The binder covered a patch of an ABC transporter substrate-binding protein from Pedobacter, made up of helical surface, a short stretch of strand and the neighbouring loops. It was a 67-residue minibinder that met this patch with its first and third helices.

Target sequence: MPSLSELINAENNAELREELLERLAIVEHKIKFMDKVPVCFLDTLGQPHIELSSFAELGGAVLTTSPLEAVYIIFHEQGRQLGDLMRTAPVLMSEEWPAVKFNRVCLLADDYKTNKALEGVSLVEDIAEMIHPGHFIFGYEGDKWIRFTV

Starting binder: MKANFSKLDLGLVLAMAKLYLDDAEEFIEEIAEIYNKELAGLPADERQEKLFDASQELVKEIRERNQ

Modelled complex:
Amino acid sequence: MPSLSELINAENNAELREELLERLAIVEHKIKFMDKVPVCFLDTLGQPHIELSSFAELGGAVLTTSPLEAVYIIFHEQGRQLGDLMRTAPVLMSEEWPAVKFNRVCLLADDYKTNKALEGVSLVEDIAEMIHPGHFIFGYEGDKWIRFTV
Amino acid sequence: MKANFSKLDLGLVLAMAKLYLDDAEEFIEEIAEIYNKELAGLPADERQEKLFDASQELVKEIRERNQ
Repeated sequence: MPSLSELINAENNAELREELLERLAIVEHKIKFMDKVPVCFLDTLGQPHIELSSFAELGGAVLTTSPLEAVYIIFHEQGRQLGDLMRTAPVLMSEEWPAVKFNRVCLLADDYKTNKALEGVSLVEDIAEMIHPGHFIFGYEGDKWIRFTV
Repeated sequence: MKANFSKLDLGLVLAMAKLYLDDAEEFIEEIAEIYNKELAGLPADERQEKLFDASQELVKEIRERNQ
């Protein structure tokens, strides 16, 4: 699997390639002054996964496989949309988890073709917004991902 | 008409409204009524599953009413 950097460098359109590099640089510049955010991704069976690790790390995350250690929990599973995640995530959540206690739970649709540079950059941007509330606005909350607000 | 939603039940209800509806007020009032009447006394796992089903049905009904 090519990395996001390799996908960007392979873009034939120079203007798009430069746009994508600039978008990633903006995210990197803003998060470099912030602590890494411990994140646990959970599937619809409540099992941790690291499938999105390269994107999440570019967005400022450090991954953990323990929901108890996570600052943010993001429910995501290949092939699942927000409706699928809404059906299962609340049953799986524990009020003992810090992310649940402090309203730091998100649902992330599998709606990014990560073999395409543009979609990979958008995923990095959306993860950065999820785990840094108030620092980014990319416009896909309510469409590609949603935060639990209580 | 107020419901004593648990934190997770409220999170589900708000997320459903945010995802599928432009205006949550009608949905929140009606789902709170269903919750108080039929769901609040159930064990948490059963309650959450039934709340999802009722919410999904109500979202569908509200969207059809507003077509």

All structures and outcomes were computed, not measured, with the effect of each swap inferred from how a model rated the interface. Each round altered the best design so far, called the incumbent. Residues numbered above 67 belong to the target, and the rest to the binder.

The first round combined p.Leu10Asn, p.Lys18Arg and p.Leu19Phe, which did not appreciably alter predicted binding. On helix 1, Asn10 largely withdrew from the target's Val150, while Phe19 reached beyond Leu82 to Met86 and Gly142. Arg18 exchanged a salt bridge with Glu141 for hydrogen bonds to Thr149 and the Arg147 backbone. Gains and losses may have cancelled, and the starting design remained the incumbent.

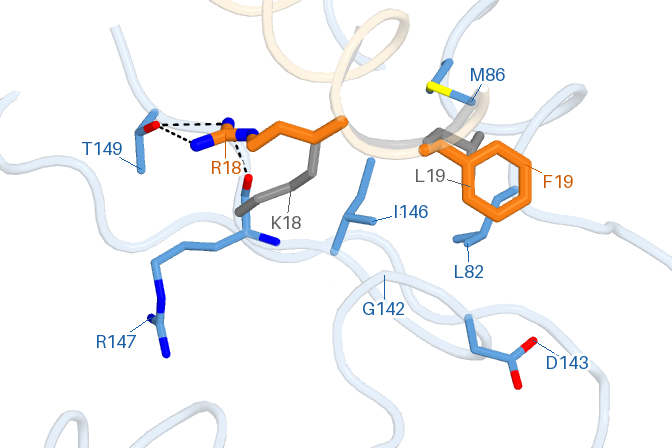
Swaps p.Leu19Phe and p.Lys18Arg, with old side chains gray, new ones orange, and target residues including Leu82, Met86, Arg147 and Thr149 blue. Here and below, any dashes link polar atoms that lie close in one sampled model; some don't hold up in repeat predictions, and the text doesn't count them.

With p.Leu8Ile and p.Ala44Arg, predicted binding improved. Ile8 retained leucine's contacts with the target's Met93 and Glu95 and added Pro90 and Val100. On helix 3, where alanine had made no lasting contact, Arg44 hydrogen-bonded to the backbone of Pro90, Val91 and Met93, a natural role for a long side chain rich in donors. Lys7 also traded its bond to the Val100 backbone for one to Asn103. Either swap could have supplied the gain, and both were carried forward.

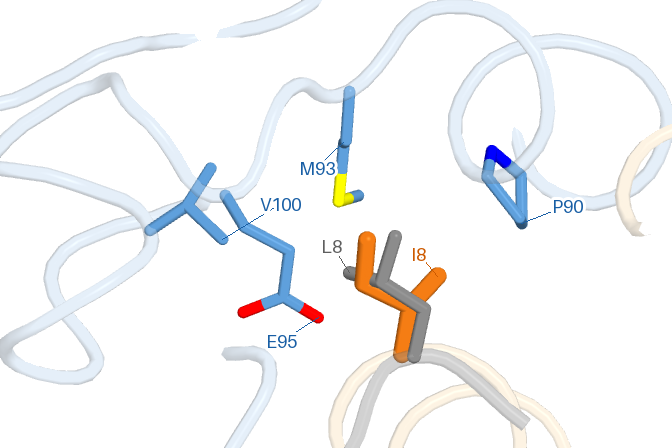
Swap p.Leu8Ile beside the target's Pro90, Met93, Glu95 and Val100.

A variant bearing p.Leu12His and p.Asp45Tyr was predicted to bind about as strongly as the incumbent. His12 spread from the target's Pro90 onto Met86 and Phe148, and Tyr45 settled against Val91, which aspartate had only grazed. Gln48, however, lost its packing on Pro90. The larger rings brought no net benefit and were not kept.

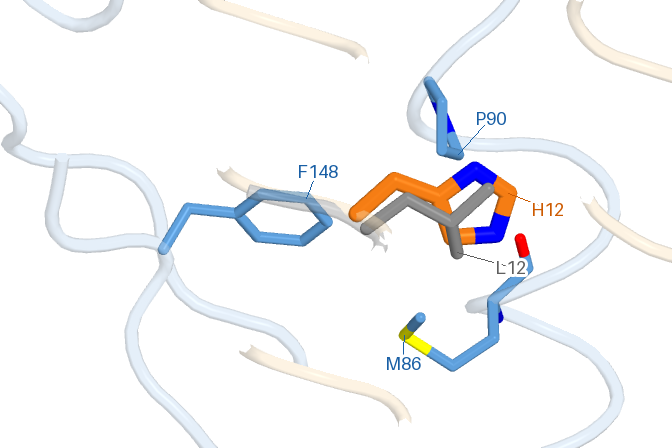
Swap p.Leu12His with the target's Met86, Pro90 and Phe148.

Following p.Gly11Ala, p.Asp45Glu and p.Gln48Leu, the binder was expected to bind far more strongly. Alanine's methyl group rested on the target's Phe148, which glycine had merely brushed, and Ala15 gained contact with the same ring. The longer Glu45 lay against Val91. Leu48 gave up glutamine's hydrogen bond to the Val91 backbone but stayed against Pro90 and Val91. Better nonpolar coverage, perhaps with a steadier helix once glycine was gone, plausibly explained the gain. All three swaps entered the incumbent.

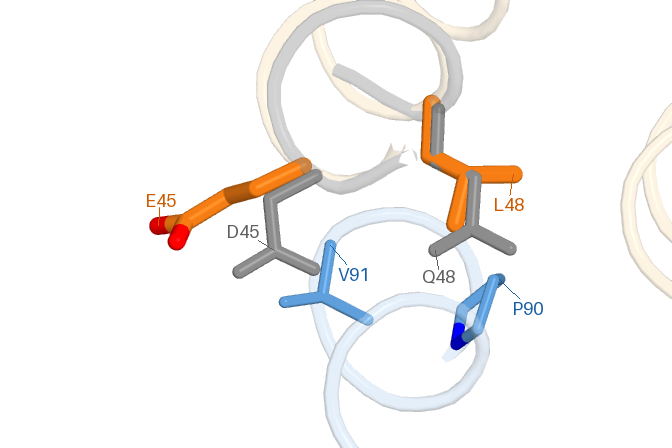
Swaps p.Gln48Leu and p.Asp45Glu at the target's Pro90 and Val91.

On its own, p.Leu12Ile reduced predicted binding. Leu12 had by now been touching the target's Met86, Pro90 and Phe148, whereas isoleucine reached only Pro90, and Leu48 lost its own contact with that proline. Branching nearer the backbone apparently fitted this spot less well, so leucine stayed.

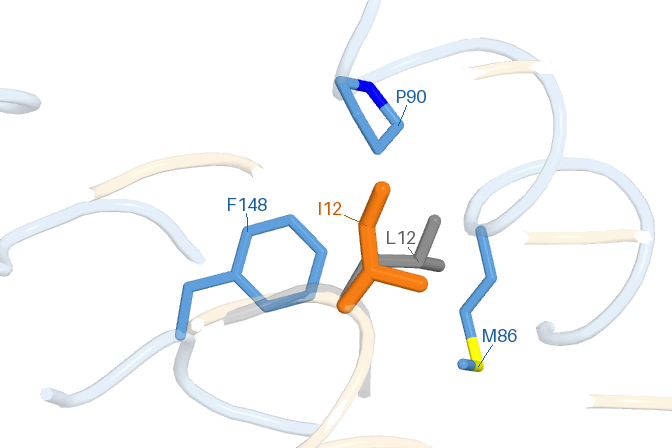
Swap p.Leu12Ile among the target's Met86, Pro90 and Phe148.

Modelled binding with p.Lys18Thr and p.Asp53Pro worsened. Lys18 had only skimmed the target's Glu141 in this incumbent, and threonine found no steady partner. Pro53 removed the salt bridge to Arg87 and placed a poor helix former in helix 3, making it the likelier, though unproven, cause. Neither swap was retained.

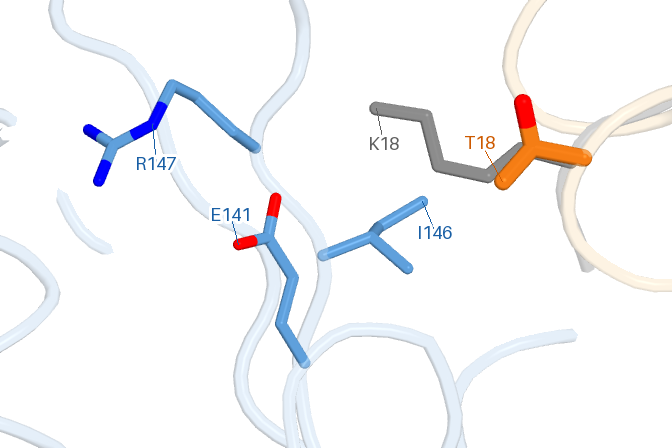
Swap p.Lys18Thr near the target's Glu141, Ile146 and Arg147.

The next round brought p.Ala11Ile, p.Leu19Met and p.Phe52Glu, and this binder was predicted to bind far more weakly than the incumbent. The model could not place it reliably, leaving no new contacts to interpret. Ala11 had lain against the target's Phe148, Leu19 against Leu82 and Met86, and Phe52 against Met86 and Arg87. A charge in place of the ring covering Met86 was one plausible liability. The variant was dropped.

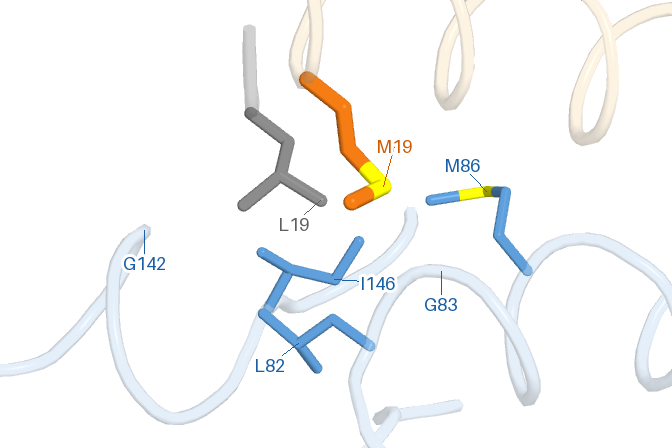
Swap p.Leu19Met with the target's Leu82, Met86, Gly142 and Ile146.

After p.Lys7Ser, p.Ala11Leu and p.Phe52Tyr, the binder was expected to bind about as strongly as before. Ser7 hydrogen-bonded to the target's Glu95, replacing lysine's contacts with Lys101, Asn103 and Val150. Leu11 still met Phe148, suggesting room for more than a methyl group, and Tyr52 preserved the packing on Met86 and Arg87. The incumbent stood.

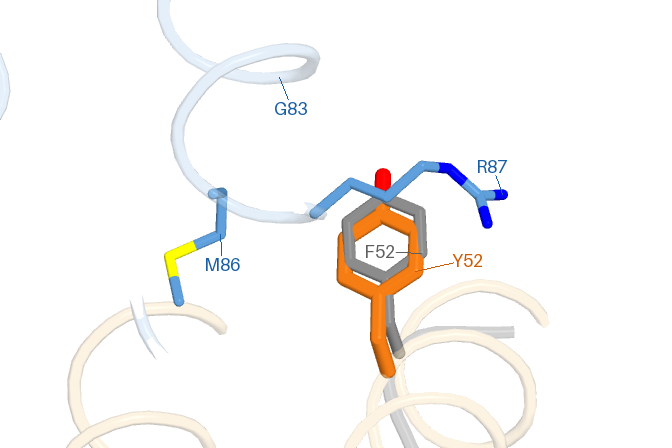
Swap p.Phe52Tyr beside the target's Gly83, Met86 and Arg87.

In this binder, p.Leu14Asn boosted predicted binding. Leucine had made only glancing contact with the target's Thr149 and Val150, but asparagine hydrogen-bonded to the Thr149 backbone. Lys7 also gained bonds to the backbone of Val100 and Lys101. An available backbone group seemingly suited a short amide better than a loosely held hydrocarbon, and Asn14 was carried forward.

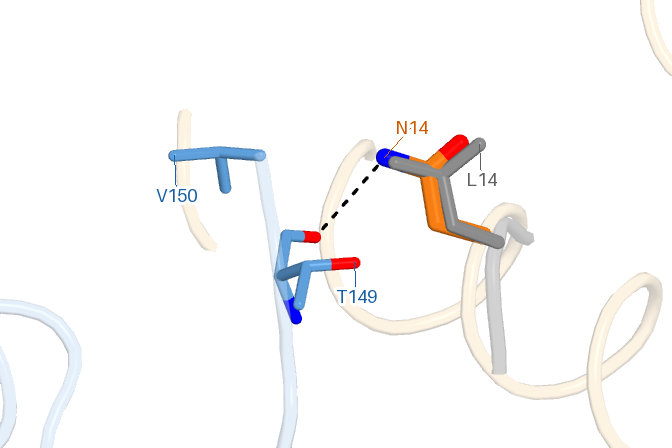
Swap p.Leu14Asn at the target's Thr149 and Val150.

With p.Tyr20Ser and p.Phe52His, computed binding worsened sharply. No dependable arrangement of the complex emerged. Tyr20 had scarcely reached the target's Gly83, while Phe52 had covered Met86 and Arg87. The smaller, more polar histidine may have been a poor substitute, although losing Tyr20 could also have unsettled the binder itself. Both swaps were discarded.

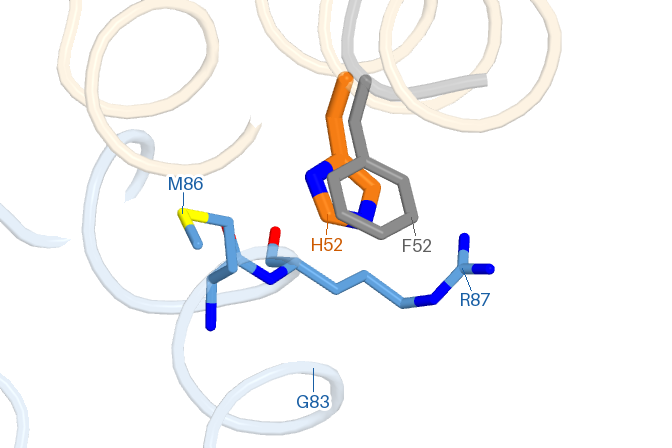
Swap p.Phe52His near the target's Gly83, Met86 and Arg87, with the variant laid onto the earlier design's pose.

A binder carrying p.Lys18Tyr and p.Asp53Gly was predicted to bind much more weakly than the incumbent. Tyr18 lay against the target's Gly142 and Ile146 but forfeited the salt bridge to Glu141, and Gly53 abandoned the one to Arg87. Lys7 also let go of Asn103. The added packing apparently could not replace the charge pairs, and the incumbent was unchanged.

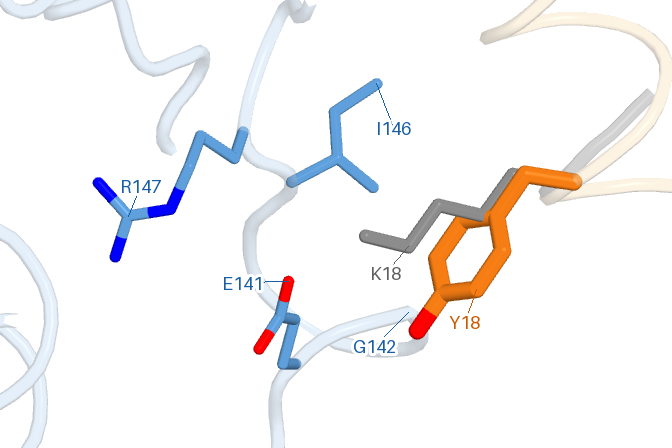
Swap p.Lys18Tyr with the target's Glu141, Gly142, Ile146 and Arg147.

Following p.Lys7Arg, the binder was expected to bind more weakly. Arginine kept lysine's hydrogen bonds to the target's Asn103 and the backbone of Val100 and Lys101, adding a salt bridge to Glu95 and packing against Lys101 and Val150. These richer contacts did not explain the decline. Lysine stayed.

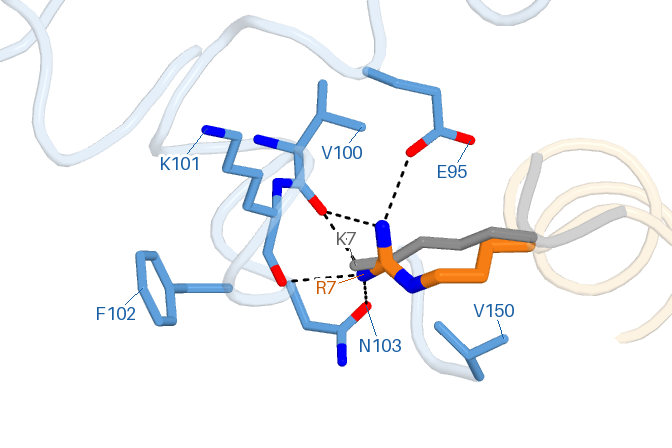
Swap p.Lys7Arg amid the target's Glu95, Val100, Lys101, Asn103 and Val150.

Together, p.Ile8Val and p.Leu48Phe greatly reduced predicted binding. The shorter Val8 held the target's Pro90 but lost Met93, Glu95 and Val100, and neighbouring Lys7 shed its hydrogen bonds. Phe48 added Arg87 to its contacts with Pro90 and Val91. Lost reach at position 8 or excess bulk at 48 could have loosened the fit, and neither was adopted.

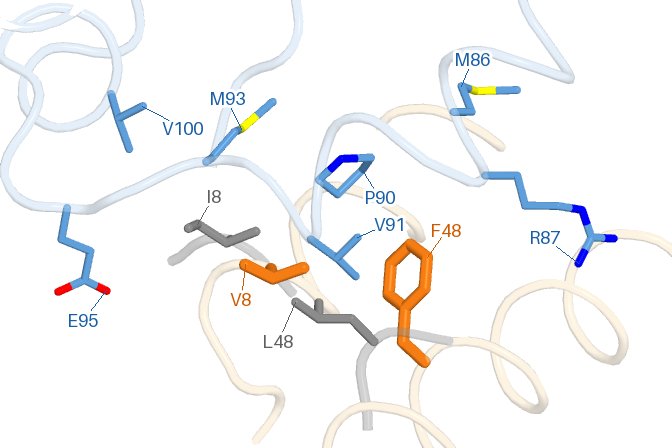
Swaps p.Leu48Phe and p.Ile8Val with the target's Arg87, Pro90, Val91, Met93, Glu95 and Val100.

Modelled binding with p.Leu10Phe, p.Glu45Lys and p.Phe52Tyr fell steeply. Every new side chain kept its predecessor's target partners: Val150 for Phe10, Val91 for Lys45, and Met86 and Arg87 for Tyr52. Only the bond from Lys7 to Asn103 disappeared, so the contacts hardly accounted for so large a drop. The swaps were set aside.

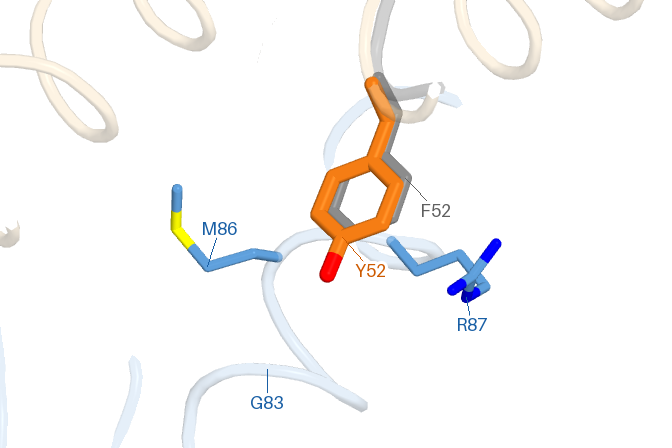
Swap p.Phe52Tyr against the target's Gly83, Met86 and Arg87.

Another round introduced p.Leu10Lys, p.Ala15Val and p.Glu45Tyr, giving a binder predicted to bind far more weakly than the incumbent. Lys10 and Tyr45 still touched the target's Val150 and Val91, respectively, and Val15 added Ile146 to Met86 and Phe148. Yet Lys7 parted from Asn103, Asn14 from Thr149, and Leu19 from Leu82. Losses along the length of helix 1 suggested that the bulkier valine had nudged it aside, though that swap was not tested alone. None was kept.

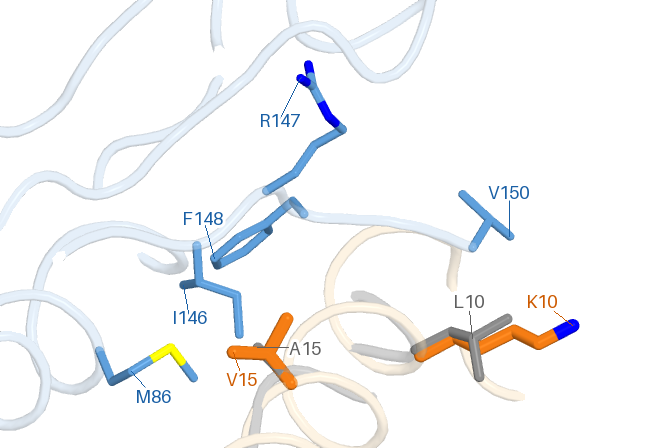
Swaps p.Ala15Val and p.Leu10Lys by the target's Met86, Ile146, Phe148 and Val150.

Following p.Met16Asn, p.Leu19Tyr and p.Glu45Lys, the binder was expected to bind about as strongly as before. Asn16 largely relinquished the target's Met86. Tyr19 left Leu82 to lie against Glu141, Gly142 and Ile146, hydrogen-bonding to Glu141 and the Arg147 backbone, which perhaps compensated. Lys45 stayed on Val91, so the charge reversal was tolerated in this company. The incumbent remained.

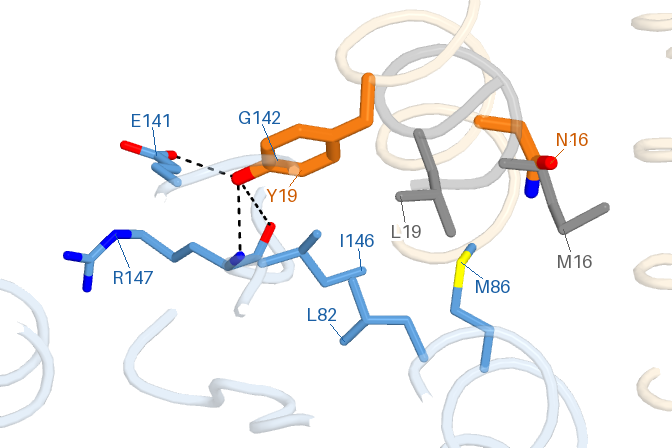
Swaps p.Leu19Tyr and p.Met16Asn with the target's Leu82, Met86, Glu141, Gly142, Ile146 and Arg147.

The best design overall carried p.Leu8Ile, p.Gly11Ala, p.Leu14Asn, p.Ala44Arg, p.Asp45Glu and p.Gln48Leu. It had a confidently modelled interface and was predicted to bind far more strongly than the starting binder.

Final binder: MKANFSKIDLALVNAMAKLYLDDAEEFIEEIAEIYNKELAGLPREERLEKLFDASQELVKEIRERNQ

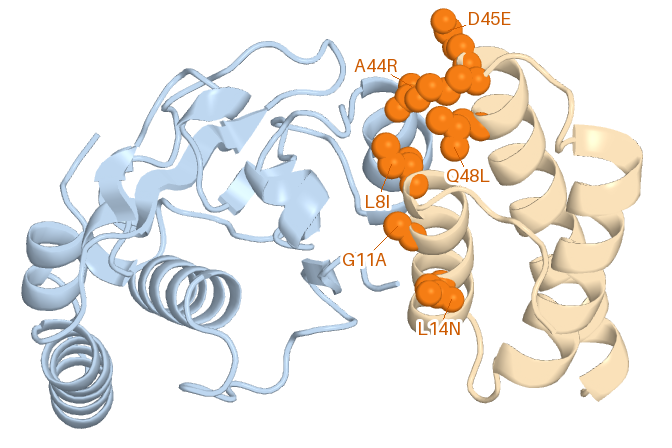
The whole final complex, with the target pale blue, the binder pale orange, and side chains that differ from the start as orange spheres.

The predictions favored closely fitted nonpolar side chains over the target's Met86, Pro90, Val91 and Phe148: Ile8, Ala11, Leu12 and Ala15 on helix 1, and Leu48 and Phe52 on helix 3. Around these, they favored hydrogen-bond donors facing the target's backbone, namely Lys7 at Val100 and Lys101, Asn14 at Thr149, and Arg44 at Pro90, Val91 and Met93. They also favored retaining the charge pairs of Lys18 with Glu141 and Asp53 with Arg87, although neither was tested alone. Positions 19 and 45 appeared more permissive.

The clearest swaps to avoid were isoleucine at 12 and arginine at 7, each of which lowered predicted binding by itself. Combined swaps cast less certain suspicion on valine at 8 or 15, phenylalanine at 48, glutamate or histidine at 52, and proline or glycine at 53.